The target was a flavodoxin-like domain-containing protein from Phascolarctobacterium: MQDILIVYDSKTGNTEKVAKALAEAAGERCVLAQVDAAPAADDFAVVVAGYWVDKGAPNAKMKKYLENLHGKKVVLFQTLGADPASDHAVSSLVNAGVLMNKDCKVLGTLSIRGAIDLALIAMMRKMPAGSPHSPSPESEARWAAAASHPDAADLAKAKSFMQGFLAMYDKFLKMM

The starting design was a 67-residue minibinder: DASDFFREQLRVLFRIERVIARRRKKNGSPPDTEPALDIFDTFVTFFVRQFASDERAAEDWDRREQR

The predicted pose of the binder on its target:
Amino acid sequence: MQDILIVYDSKTGNTEKVAKALAEAAGERCVLAQVDAAPAADDFAVVVAGYWVDKGAPNAKMKKYLENLHGKKVVLFQTLGADPASDHAVSSLVNAGVLMNKDCKVLGTLSIRGAIDLALIAMMRKMPAGSPHSPSPESEARWAAAASHPDAADLAKAKSFMQGFLAMYDKFLKMM
Amino acid sequence: DASDFFREQLRVLFRIERVIARRRKKNGSPPDTEPALDIFDTFVTFFVRQFASDERAAEDWDRREQR
């Protein structure tokens, strides 16, 4: 039975890579869809929703998707250029929660580092020195640290997360 | 492993609570933070039931041995 819907939106491929790793771990149990082609969420017990972080919040397509979910069990995953263990990563999860209807329930969250859009980096490198968005040693280091992500270890983390979630969720179903 | 998943998610939940508390302190009690707490509080309800059945049995057994 396909009881898991994995829905994502991706700009540069980071979120798509993570979504595919989650789908591999869930196997025949899931339907994987880009948000524009997603089947009705009501046909599934759990929605696994994935977004890239845009200005500290879910990207626009996934913002609209999350706002329109009703009465669903949801697992969130996000890709961002910052350290997944950072307060920024946690703040973006909170911003996703603020978007959602109060009849939804979040059963798990996953944050994965992904490369920052090269076009954005190029634009920021053209900013005048001293402007708020001009490059700094700190921003260059952050861009470099993210550049190889999501990597194989990140994708293994996503697979392990999905396996752990399904194991816990299946224990819950047995108790019902 | 389901236990590792639960422990990791509990750490994330505590950090979510701290972010929300900081927002409340800075801005009073903004309305937007209350729904976020409810949505993520499902971790506690959904998974604490699983965790409590395993961990309480272990804790209860430990108390019996200390008698």

The site combined a target helix carrying V90, L93, V94, G97 and V98, an extended stretch from K105 to T109, and a helix bearing F161, F165, M168 and F172. The binder laid two helices across this largely hydrophobic surface. All structures and outcomes here were computed by a structure prediction model, and real binding may differ. Residues numbered above 67 belong to the target, and every substitution was in the binder.

The first variant, I39F with T42S, scored above the starting design and became the working design. In the binder's second helix, I39 had touched the target's M100 and V106 and made a backbone hydrogen bond to V106. F39 lay against G97 and V106 instead, while S42 kept threonine's contact with K105. Glycine leaves room on a helix surface for a flat ring, which may explain the gain, though neither substitution was tested alone.

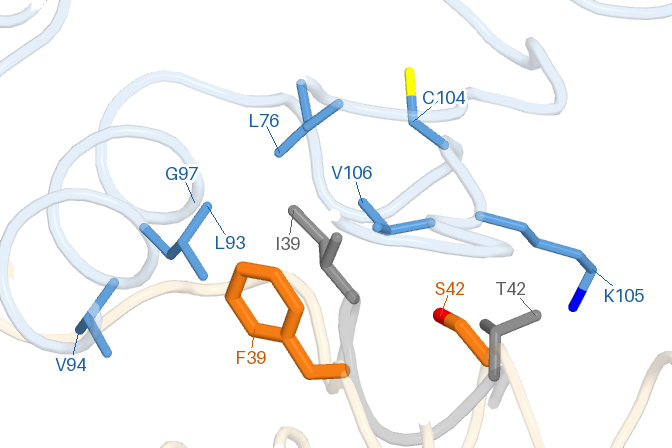
I39F and T42S near the target's G97, K105 and V106, with old side chains gray, new ones orange and target residues blue. These views use one predicted model apiece and draw its polar contacts as dashes; the text goes by what most predictions agree on, which may be fewer bonds.

F5L with A36F brought a large predicted loss. F5, early in the first helix, had nestled among the target's F161, G164, F165 and M168, whereas A36 only grazed K102. The variant could not be placed reliably, so any explanation is tentative: leucine may have underfilled the aromatic patch, or F36 may have been too bulky.

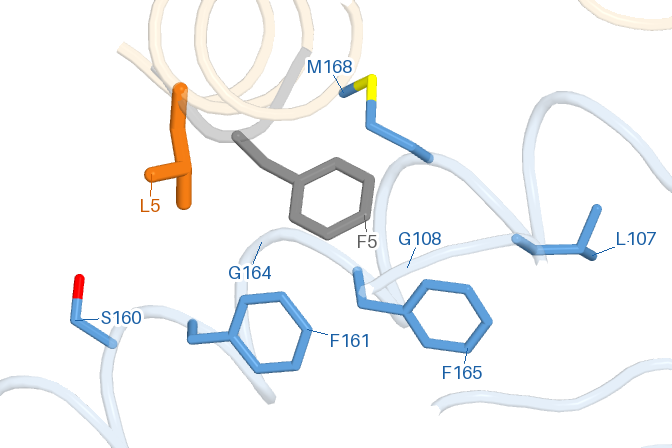
F5L beside the target's F161, G164, F165 and M168.

The pair I16Y and F51L was predicted to be damaging. Y16 met the target's L93 and V94 just as isoleucine had, but L51, in the second helix, lost phenylalanine's contact with M175. Either that shorter reach or a polar hydroxyl brought up to an aliphatic surface could have been responsible.

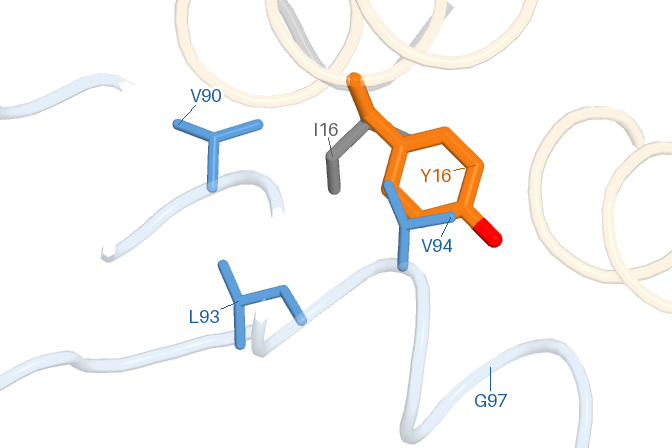
I16Y with the target's V90, L93 and V94.

D1Q with I20V scored below the working design. The N-terminal aspartate had only brushed the target's G164, and glutamine made no lasting contact. In the first helix, I20 had rested on V94; valine, one carbon shorter, no longer did, and the binder shifted. Thinner hydrophobic cover over V94 seemed the likelier cause.

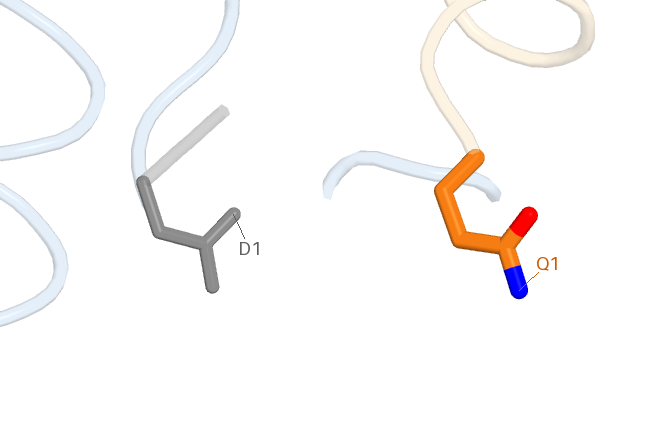
D1Q in superposed models, with no target residue near enough to draw.

Combining F5D and A36V was expected to hurt badly, and no dependable binding mode emerged. Aspartate replaced the ring that had sat against the target's F161, F165 and M168, and burying a charge there would be costly. The branched V36, less suited to a helix than alanine, may have added to the loss.

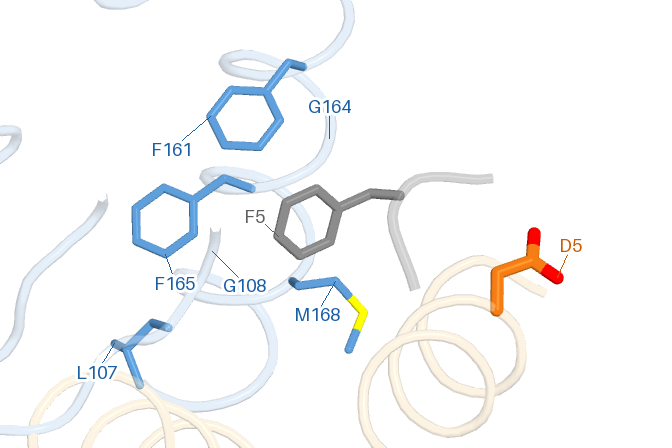
F5D overlaid near the target's F161, F165 and M168.

A2V with F43G gave a predicted loss. V2 kept alanine's contact with the target's M168 and added A167. In the second helix, however, F43 had leaned on L107, and glycine merely skimmed V106 as the binder moved. Removing the side chain probably left a gap and made the helix more flexible.

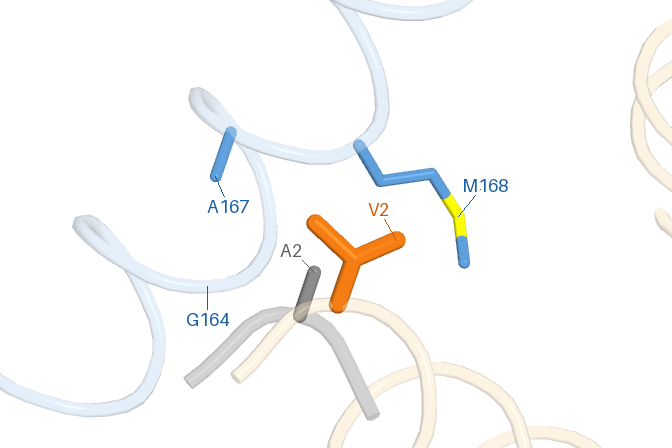
A2V next to the target's G164, A167 and M168.

F5L, this time with D32E, scored below the working design. The binder adopted a different arrangement, in which L5 held none of phenylalanine's contacts around the target's F161 and M168. E32 formed a salt bridge with K105, where aspartate had just grazed V98. The new charge pair apparently did not make up for the vacated hydrophobic patch.

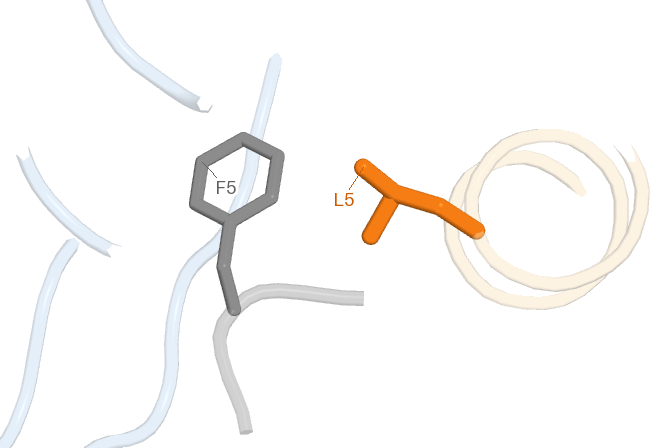
F5L in superposed models, with no target residue within drawing range.

S42Y with F43I was predicted to be severely damaging. These second-helix neighbours had faced the target's K105 and L107, respectively, and the variant's placement was too uncertain to assign new contacts. Tyrosine may have been too large so near the target's backbone, and a branched isoleucine may have fitted poorly beside it.

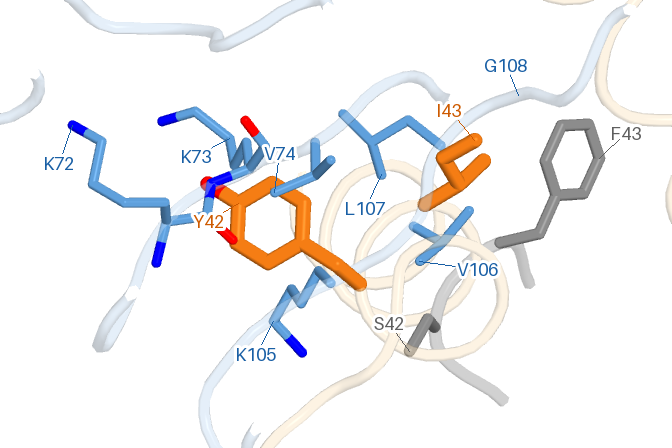
S42Y and F43I overlaid along the target's K105, V106 and L107.

For F5L paired with F46Y, the predicted loss was large, with no reliable docking. F46, in the second helix, had sat among the target's K73, L107, Y169 and F172, a mostly nonpolar setting where an added hydroxyl might lack a partner. F5L had already appeared in losing variants, though, so the harm could not be pinned on tyrosine.

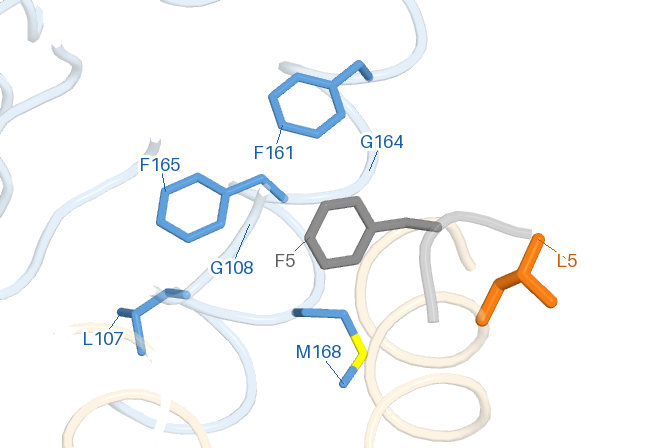
F5L overlaid near the target's L107, F161, F165 and M168.

A36E with D54F scored far below the working design. The binder settled in another orientation, with E36 against the target's D103, whereas alanine had lightly touched K102. Position 54 stayed clear of the target with either side chain. Every replacement of A36 had now accompanied a large loss, suggesting a need for a small helix-forming residue, although each had come with another substitution.

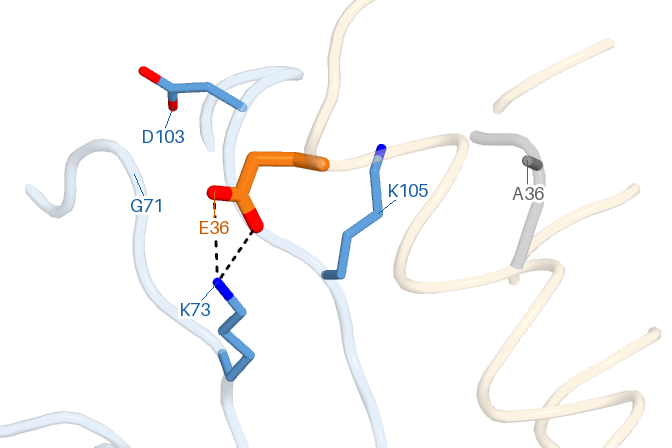
A36E in superposed models, near the target's K73, D103 and K105.

Together, Q9N, R23W and D32V were expected to hurt greatly, and the complex could not be modelled with confidence. In the first helix, Q9 had hydrogen-bonded to the target's T109, including its backbone, and R23 to S91 and N95 while lying across V94. Asparagine has a shorter reach, and tryptophan cannot reproduce arginine's spread of hydrogen bonds, so both polar anchors may have failed. D32 had been marginal, just touching V98.

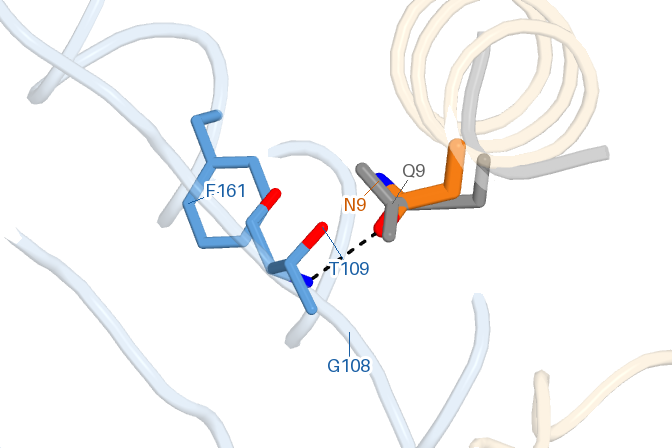
Q9N beside the target's G108, T109 and F161.

The combination of R22Y, F43Q and Q50F was predicted to be advantageous and was carried forward. Where F43 had simply rested on the target's L107, Q43 lay along V106 and L107 and hydrogen-bonded to the L107 backbone. An exposed strand edge offers such partners, which glycine and isoleucine side chains could not have used. F50 traded glutamine's contact with F172 for M168 and K171, whose long side chains suit a ring. Y22 gave up arginine's faint contact with D87. The two second-helix changes were plausible contributors, but their shares could not be separated.

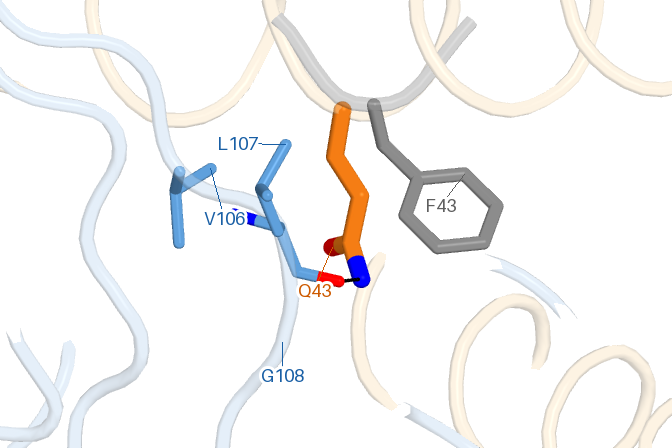
F43Q against the target's V106, L107 and G108.

F39W with S42E produced a predicted loss. By now F39 filled a pocket lined by the target's V74, L76, G97, M100, C104, K105 and V106. Tryptophan reached L93 but kept only L76, G97 and V106 of that lining, and the binder's I16 and F40 lost L93, as though the larger ring had crowded them out. E42 still touched K105, but formed no salt bridge and lacked serine's hydrogen bond to the V106 backbone.

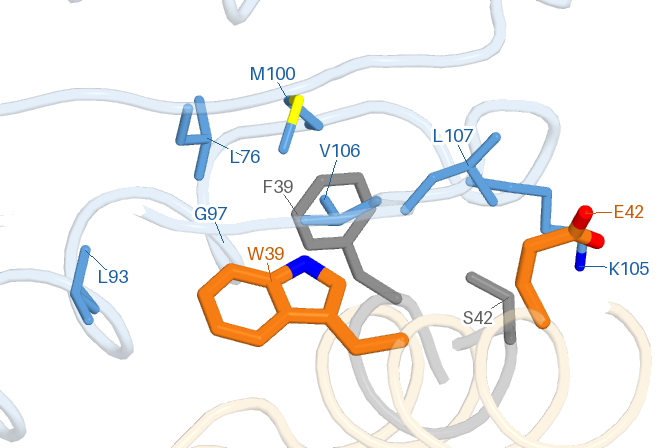
F39W and S42E among the target's L76, L93, G97, K105 and V106.

E34R with P35K scored above the working design and replaced it. Near the start of the second helix, proline had rested against the target's V98, whereas K35 hydrogen-bonded to that residue's backbone. Lysine suits the exposed carbonyls at the end of a helix, and removing proline may also have eased the binder's own helix. Position 34 remained off the target, while a salt bridge appeared farther away, between the binder's D54 and the target's K171.

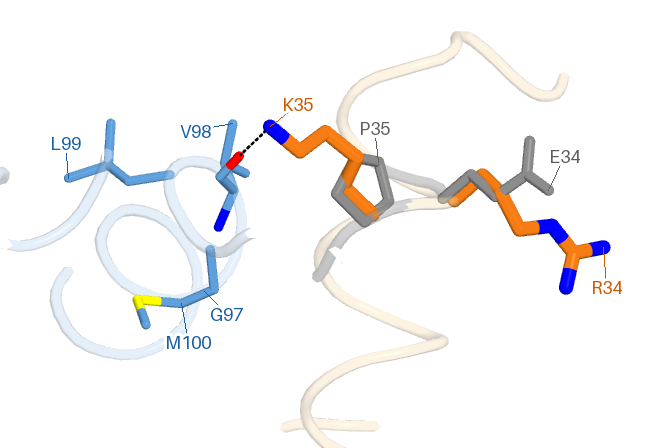
P35K and E34R near the target's G97, V98 and M100.

F40I with F46H was predicted to be highly damaging. F40, in the second helix, had covered the target's L93, V94 and G97. Isoleucine held none of these, although the binder's F39 picked up L93 and V94. The smaller, more polar H46 retained L107 and M168 but lost phenylalanine's contacts with Y169 and F172. Both hydrophobic patches were probably left less well filled.

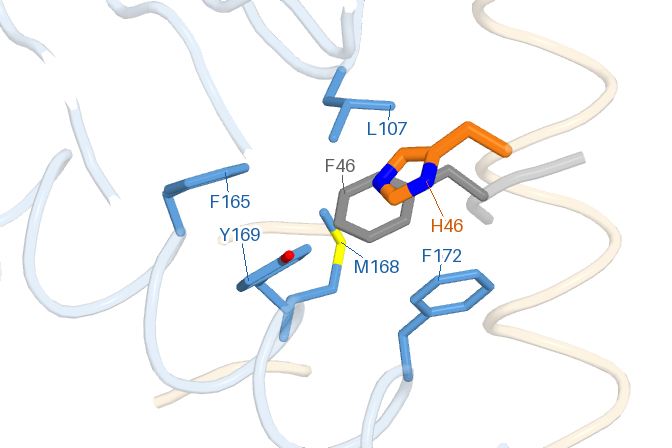
F46H facing the target's L107, M168, Y169 and F172.

D32H with T33L yielded a predicted gain and was kept. At the start of the second helix, H32 touched the target's V98 as aspartate had, and L33 brushed it where threonine had been out of contact. The binder's K35 gained K102, while F39 lost V74. A less charged, more hydrophobic rim around V98 may have helped, but these modest contact changes did not clearly explain the result.

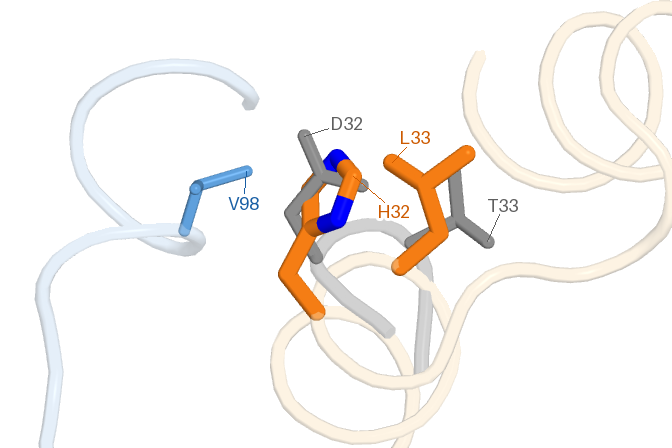
D32H and T33L beside the target's V98.

That variant was the best overall and scored far above the start, carrying R22Y, D32H, T33L, E34R, P35K, I39F, T42S, F43Q and Q50F in a confidently predicted interface. Its sequence was: DASDFFREQLRVLFRIERVIAYRRKKNGSPPHLRKALDFFDSQVTFFVRFFASDERAAEDWDRREQR

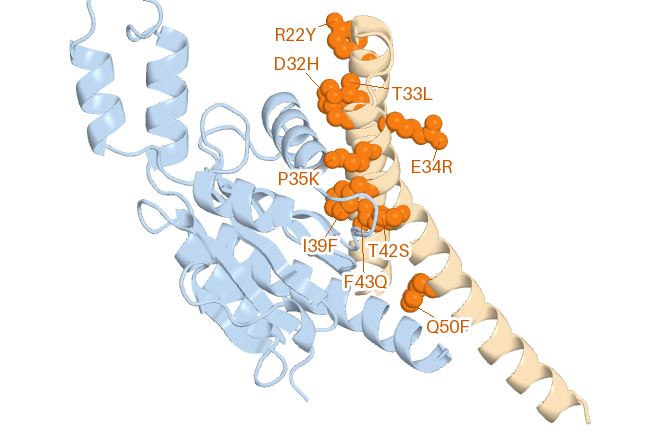
The final complex, with the target pale blue, the binder pale orange and side chains that differ from the start as orange spheres.

The predictions favored phenylalanines on the target's hydrophobic patches: binder F5 among F161, F165 and M168, F39 between L76, G97 and V106, F40 over L93 and V94, and F46 against L107, Y169 and F172. F50 extended this cover toward K171, and the aliphatic I16 and I20 shielded V94. Polar side chains were favored where they could reach a hydrogen-bond partner, with Q9 at T109, R23 at S91 and N95, and S42 and Q43 along the backbone of V106 and L107. R15, never varied, paired with D87.

Because substitutions always came in groups, these preferences remained inferences. The predictions argued against shrinking the rings at binder positions 5 and 40 or shortening I20, making 5 or 46 more polar, enlarging A36 or S42, putting tryptophan at 39, and disrupting Q9 and R23. Overall, they favored closely fitted rings on the nonpolar surface, with small or flexible polar residues meeting the target's exposed backbone.